Biochemist: What is the starting design, and how does it sit on its target?

The target, the Bacteroidia antirestriction protein ArdA or one domain of it: MRIYVGTYSQYNSGSLYGEWINLDEFCTIDEFYKQCKALHMKESDPEFMFQDWENIPDGCVSESWIHPKLWGFMNLDLHQRTRVTALSNLGYNLEEAMEAEPNTVFIEKSTALDYIFECYPELENLNHFLSIDWEHTESNFFTDWQESTDEENVSYYICGQ

The starting 63-residue minibinder: SMSEEEMRKIKKKRLKILKKEAREILALVKDREGAGLSDKQYEELKKKAFELWDEIRIIRKSL

A model of the two together, with the target as the first chain:
């Protein structure tokens, strides 16, 4: 994630002066703005202009604004980012997905029966003469759940939305 | 008539093309000596970079 940081004063005077700044080098938005100020130290009161950016989620940056939660997103581990992606594929924008992820239940489809047995342990002790359609039982159990995939084609049942 | 969703997709595709072109020009202008730019070439590329950035700004505001 990087932003090309100039100023409106430089831009309006026909100058391309600025630099690409990598966001992962900073722990906070305040540290990022401190670096922007250091870059443009010849201006006593710079108005920063974000003239281009790379690998930043839609809606998290504009010409003069950065979402304060962007550093929260960058601090997410791979599993959290994967779950956020699955929510985005359900139609959440990225900010909504990040906000919802901590309170959402994700059950990987490959482990769905293990989850059912965790909820209803008595199902493991059924008489051997019973013939259970577990595929249909799984479908019935997750009827009200949403389904989505991550960027690596792992499928989930999703609840809490 | 074209739907709002189809217009948004066209604008995003155009935006991607413009950003790629602007980044290539910016790299040349920022390394003018390494790129071997004459004074005329430098000024022409700067002008084009600003034109691309202005178009990018217009498209972004319309999304």

Structural biologist: It presents two helices. On the first, Lys19 and Arg23 face the target's Asp52 and Glu54. Binder Leu26, Phe50 and Trp53 gather around target Leu16, and on the second helix Arg57 pairs with target Glu63. All structures and binding effects here are computed estimates that only experiments could confirm.

Biochemist: What's the binding outcome of V29P+A49L+F50W?

Structural biologist: A large predicted reduction. All three original side chains touch target Leu16, and the variant finds no reliable placement. Proline may disrupt the first helix, while the larger residues could crowd Leu16.

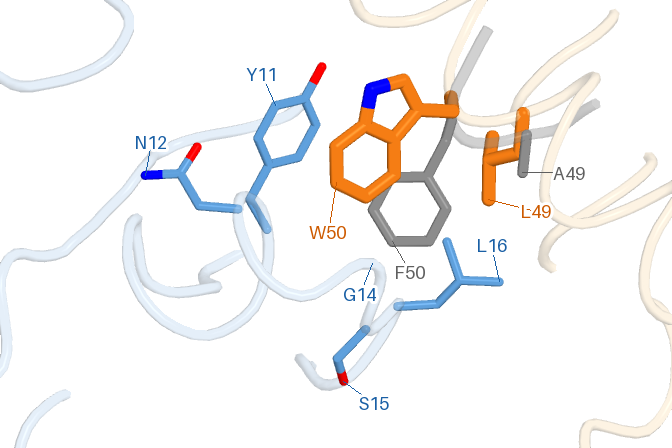
F50W and A49L near target Tyr11 and Leu16, with old side chains gray, new ones orange and target residues blue. Dashes in these pictures mark polar contacts in a single prediction; the text follows the consensus of the predictions, so the two can differ.

Biochemist: Would R23A+L26I+R60E help or hurt?

Structural biologist: Hurt badly, the prediction says, leaving the docking uncertain. Alanine cannot keep Arg23's salt bridges to target Asp52 and Glu54, and Glu60 brings negative charge toward an acidic surface.

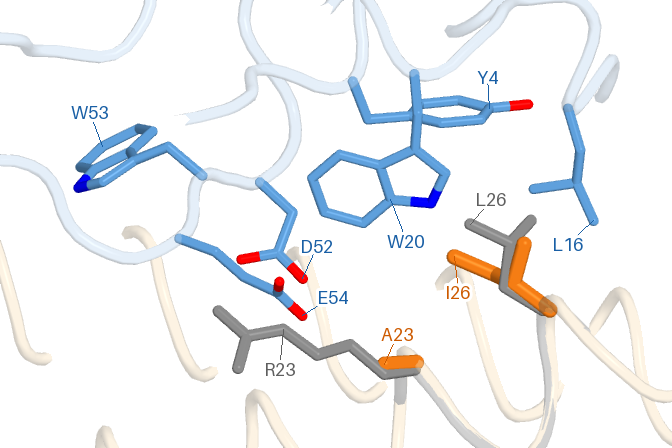
R23A and L26I overlaid on the earlier pose, with target Leu16, Asp52 and Glu54.

Biochemist: Does W53Y+R60F tend to improve or spoil binding?

Structural biologist: It is predicted to spoil it severely. Binder Trp53 lies against target Tyr4, Tyr11, Leu16 and Gln51, and Arg60 against the target's own Trp53. Without a trustworthy pose, I can't say which replacement matters.

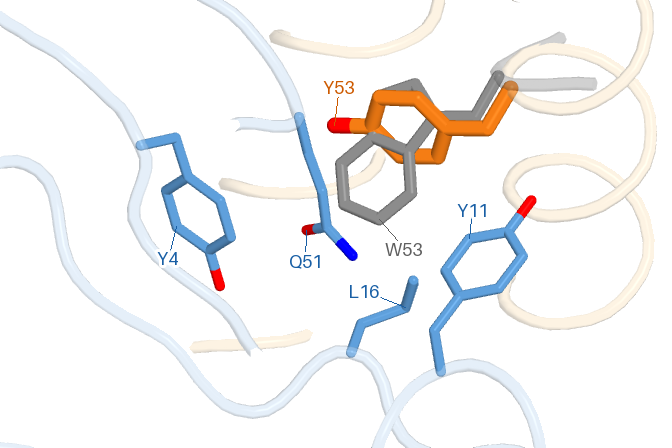
W53Y beside target Tyr4, Tyr11, Leu16 and Gln51.

Biochemist: Does binding survive K12Y+W53T+R60S intact?

Structural biologist: No, predicted binding falls sharply, with no settled arrangement. Binder Lys12 only grazes target Asp58, so the likelier cause is lost packing from the much smaller residues at 53 and 60.

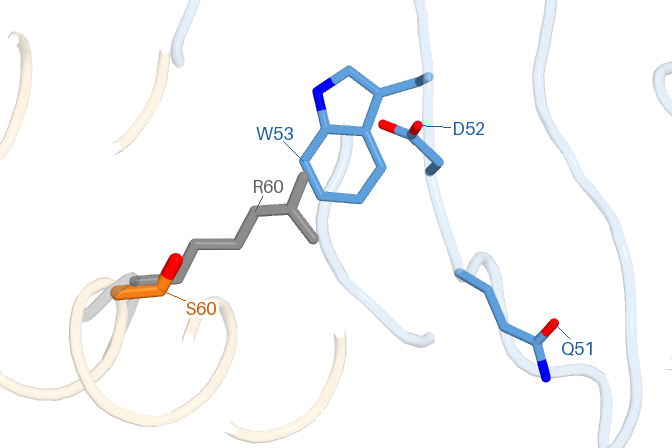
R60S overlaid on the earlier pose, with target Gln51, Asp52 and Trp53.

Biochemist: Does R23E+V29L cost us anything?

Structural biologist: Yes, a great deal of predicted binding, and the placement is unresolved. Glutamate at 23 would face target Asp52 and Glu54, presumably turning attraction into repulsion. Leu29's effect beside target Leu16 can't be separated out.

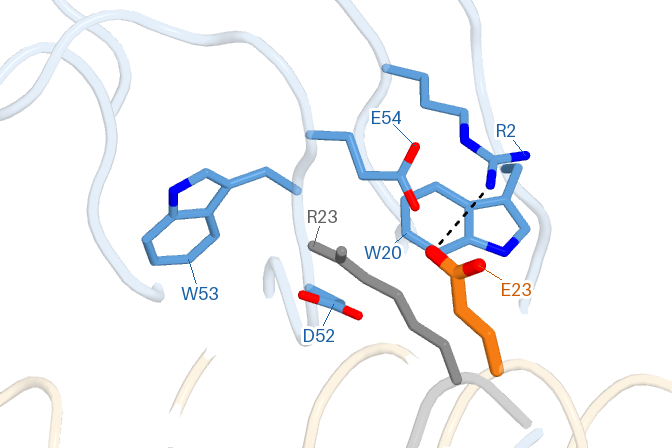
R23E near target Asp52, Trp53 and Glu54.

Biochemist: What comes of F50W+W53L+R57K?

Structural biologist: A steep predicted drop, without a dependable pose. Swapping both aromatics probably upsets the fit around target Tyr11 and Leu16, and lysine has less reach than arginine toward target Glu63.

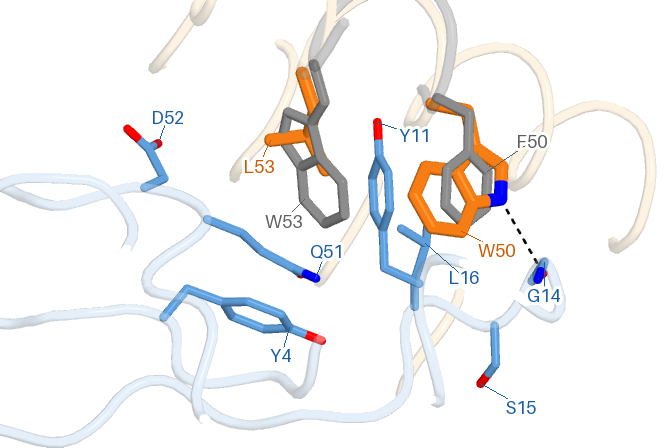
F50W and W53L around target Tyr11 and Leu16.

Biochemist: Would K30Q+F50I+K61R help or hurt?

Structural biologist: Help, according to the model, and this becomes the running best. Gln30 gives up lysine's salt bridge to target Glu19, keeps the hydrogen bond to Gly18's backbone and adds one to Tyr4. Ile50 still packs against target Tyr11 and Leu16, and backbone hydrogen bonds now link binder positions 50 and 54 to Tyr11, suggesting that the smaller side chain lets the helix settle closer. Arg61 gains a salt bridge to target Glu63. Any of these could contribute.

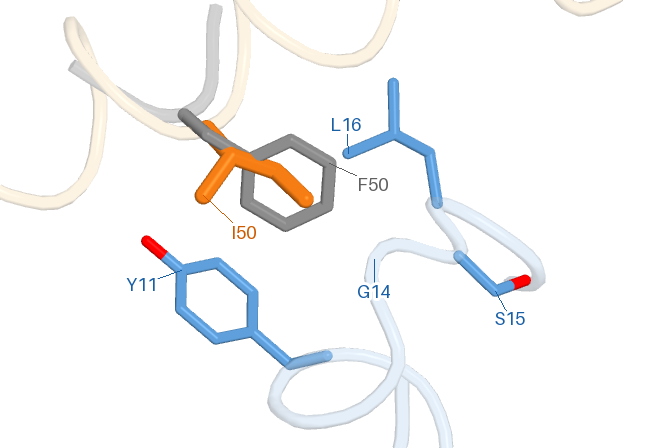
F50I beside target Tyr11, Gly14, Ser15 and Leu16.

Biochemist: On that background, does R23L+R57H+R60T improve or spoil things?

Structural biologist: It spoils predicted binding badly, and no convincing complex emerges. These arginines form salt bridges with target Asp52, Glu54 and Glu63, which the shorter, largely uncharged replacements are unlikely to maintain.

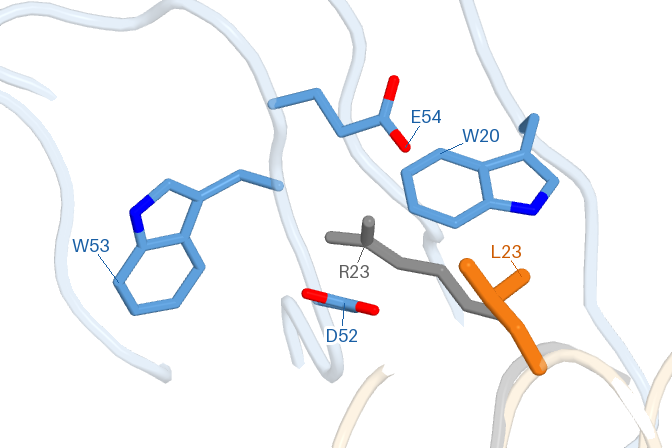
R23L overlaid on the earlier pose, with target Trp20, Asp52 and Glu54.

Biochemist: Does binding survive I50T+R57D?

Structural biologist: No, it is expected to weaken greatly, and the pose is uncertain. Threonine offers target Tyr11 and Leu16 less hydrophobic surface, while aspartate would probably repel target Glu63, Arg57's partner.

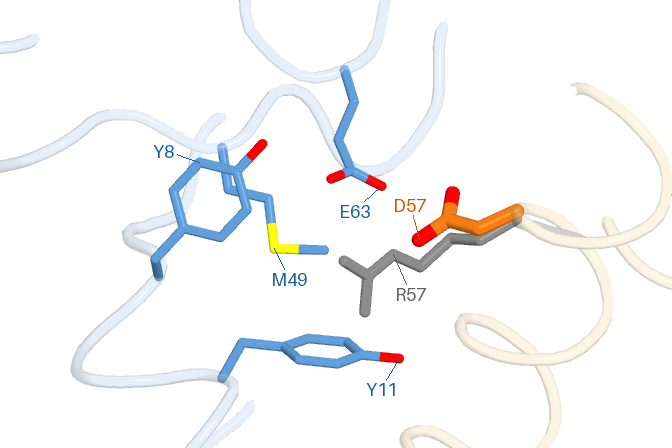
R57D overlaid on the earlier pose, with target Tyr11, Met49 and Glu63.

Biochemist: Is there a cost to K19H+R60M?

Structural biologist: Yes, a heavy predicted one, with no clear docking. Binder Lys19 now only skims the target, but Arg60 bridges to target Asp52 and rests on Trp53. Removing both positive charges near Asp52 may be responsible.

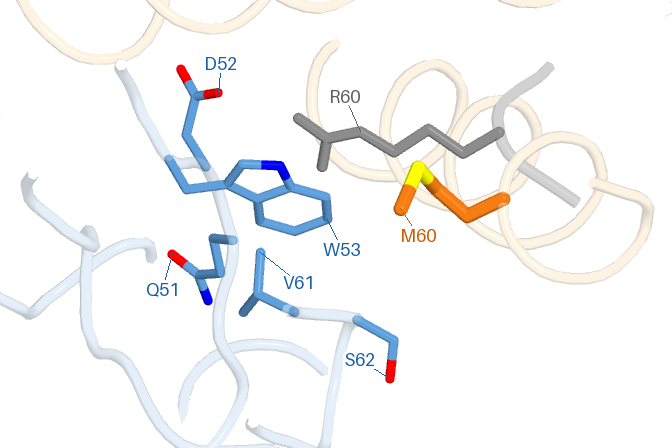
R60M near target Asp52, Trp53 and Ser62.

Biochemist: What's the outcome of L26I+A49L+D54Q?

Structural biologist: A major predicted reduction, with the binder's position in doubt. Binder Leu26 and Ala49 both touch target Leu16, where altered branching and extra bulk may fit poorly. Glutamine could also disturb Asp54's hydrogen bonding to target Tyr11.

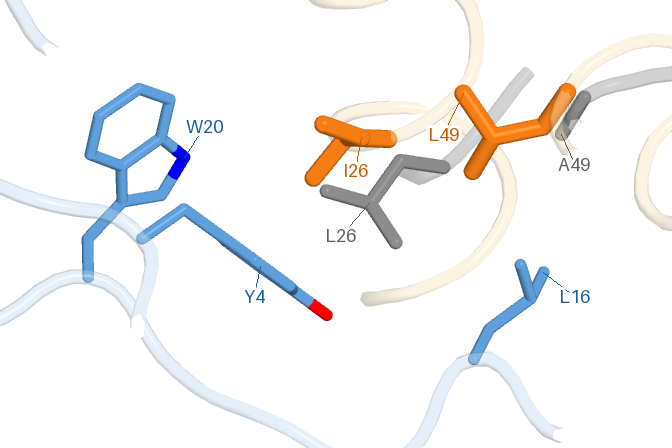
L26I and A49L near target Tyr4, Leu16 and Trp20.

Biochemist: Would K19R+E51A+W53Y help or hurt?

Structural biologist: Help, by prediction, making this the running best. Binder Tyr53 keeps tryptophan's contact with target Tyr11, leaves Leu16 and hydrogen-bonds to Asp52. Binder Val29 and Ala49 also lose their packing on Leu16. Arg19 only brushes target Asp52, and Ala51 has no steady contact, though it removes a negative charge. Tyrosine's hydroxyl is a plausible contributor, but W53Y fared badly alongside R60F in the starting design, so context seems to matter.

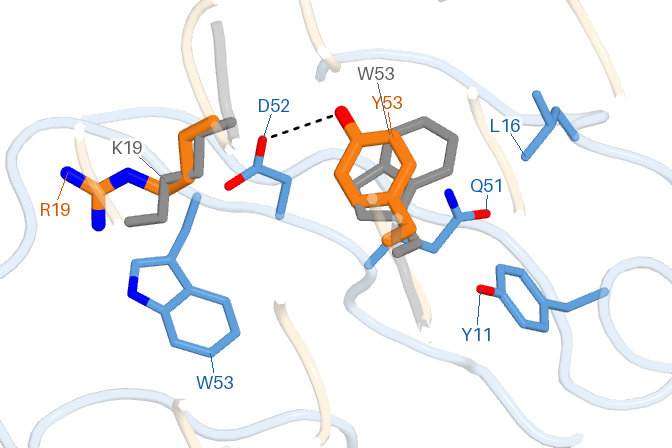
W53Y and K19R near target Tyr11, Asp52 and Trp53.

Biochemist: Does Q30K+I50F+Y53W tend to improve or spoil binding?

Structural biologist: It tends to spoil it in the model, so the running best stands. These starting residues restore broader packing around target Leu16. However, the hydrogen bonds from Gln30 to target Tyr4 and Tyr53 to target Asp52 disappear, as do the backbone bonds to target Tyr11. Extra packing apparently doesn't compensate.

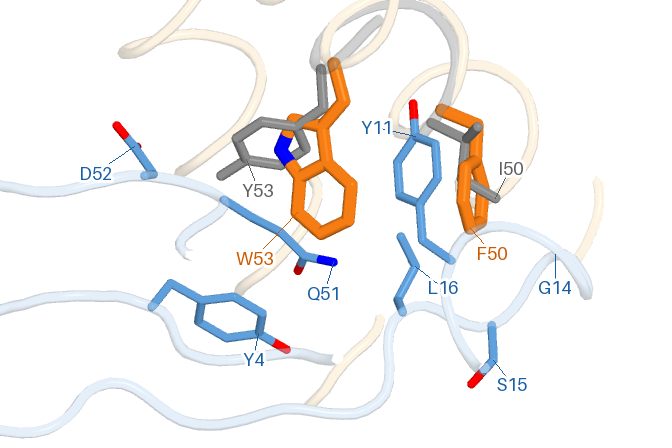
I50F and Y53W around target Tyr11, Leu16 and Asp52.

Biochemist: Does binding come through L26F+K46Q+Y53W intact?

Structural biologist: No, it is predicted to weaken drastically, with no credible pose. Tryptophan lacks the hydroxyl that reaches target Asp52, and Phe26 may crowd target Tyr4 and Leu16. Binder Lys46, another Leu16 contact, changes too.

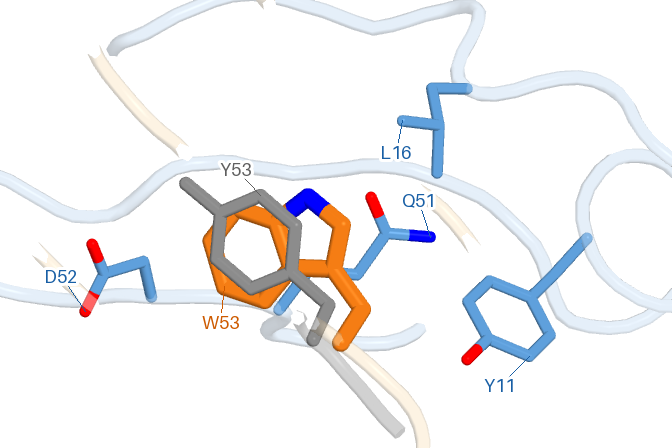
Y53W beside target Tyr11, Leu16, Gln51 and Asp52.

Biochemist: Does R23Q+A49K+R60S cost us anything?

Structural biologist: Yes, the predicted loss is large and the docking unresolved. Gln23 cannot form arginine's salt bridges, Ser60 is probably too short to cover target Trp53, and Lys49 puts a long, charged side chain near target Leu16.

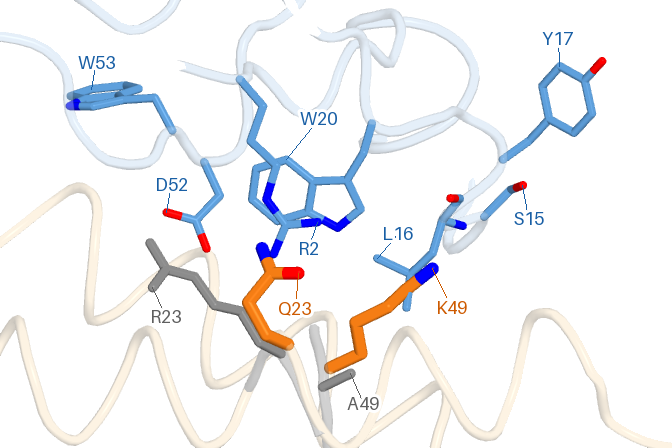
R23Q and A49K overlaid on the earlier pose, with target Leu16, Trp20 and Asp52.

Biochemist: What happens to binding with L26Y+Q30F+I50W?

Structural biologist: A sharp computed reduction, without a reliable structure. These large rings probably overfill the space around target Tyr4, Tyr11 and Leu16, and phenylalanine cannot make Gln30's side-chain hydrogen bonds.

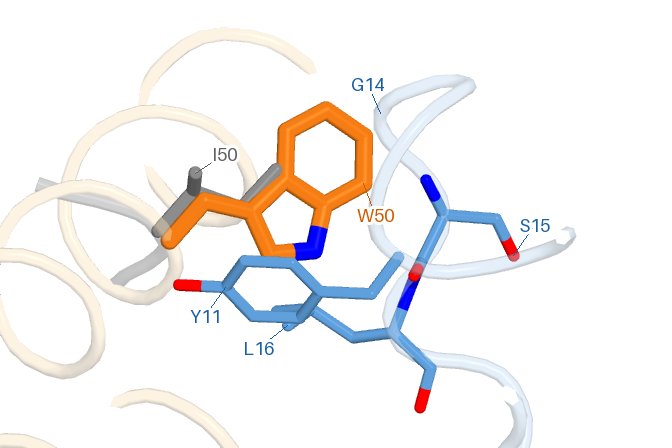
I50W overlaid on the earlier pose, with target Tyr11, Gly14, Ser15 and Leu16.

Biochemist: Would I17V+R60F help or hurt?

Structural biologist: Help, the model says, and both mutations are kept. Phe60 gives up arginine's bonds to target Asp52 and Gln51's backbone but packs against Trp53 and Ser62. Binder Arg19 now rests on that tryptophan too. Position 17 has no steady contact either way, so aromatic packing is the likelier explanation, though it isn't isolated. Arg19 may also cover Asp52 in Arg60's place, which could explain why Phe60 suits this background but not the earlier one.

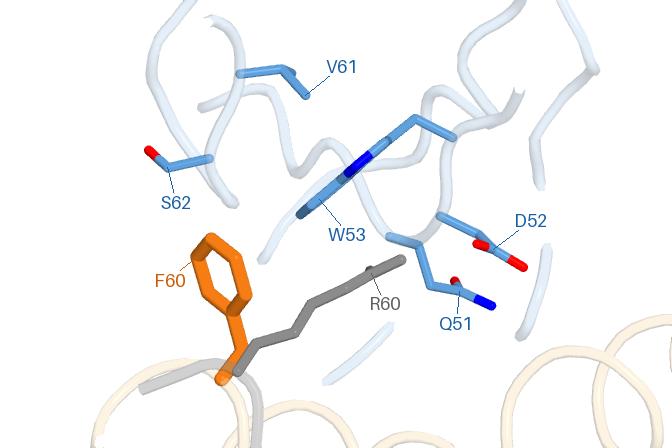
R60F near target Asp52, Trp53 and Ser62.

Biochemist: Which design is best overall?

Structural biologist: That one, carrying I17V+K19R+K30Q+F50I+E51A+W53Y+R60F+K61R. Its predicted binding is far better than the starting design's, and its interface is modelled with confidence.

Its sequence is: SMSEEEMRKIKKKRLKVLRKEAREILALVQDREGAGLSDKQYEELKKKAIALYDEIRIIFRSL

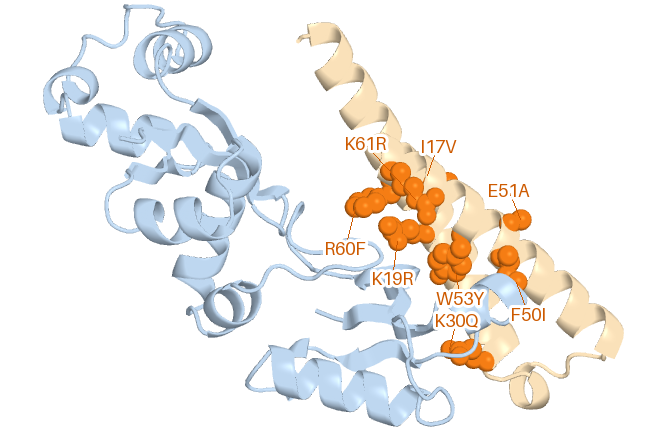
The final complex, with the target pale blue, the binder pale orange and side chains that differ from the start as orange spheres.

Biochemist: So what does this target want from a binder?

Structural biologist: The predictions favor long, positive side chains facing its acids: Arg19 and Arg23 at target Asp52, Arg23 also at Glu54, Arg57 and Arg61 at Glu63, and Lys12 at Asp58. Around target Leu16, they favor the moderate hydrophobic bulk of Leu26 and Ile50, with a small residue at 49. Binder Gln30, Tyr53 and Asp54 supply hydrogen bonds to target Tyr4, Asp52 and Tyr11, respectively. Phe60 suits target Trp53, at least alongside the other retained mutations.

Every variant was a combination, so individual rules are inferences. Still, the predictions argue against replacing Arg23 or Arg57, putting acids opposite the target's acids, placing small polar residues at 60, introducing proline into the first helix, or crowding target Leu16 with bulkier side chains.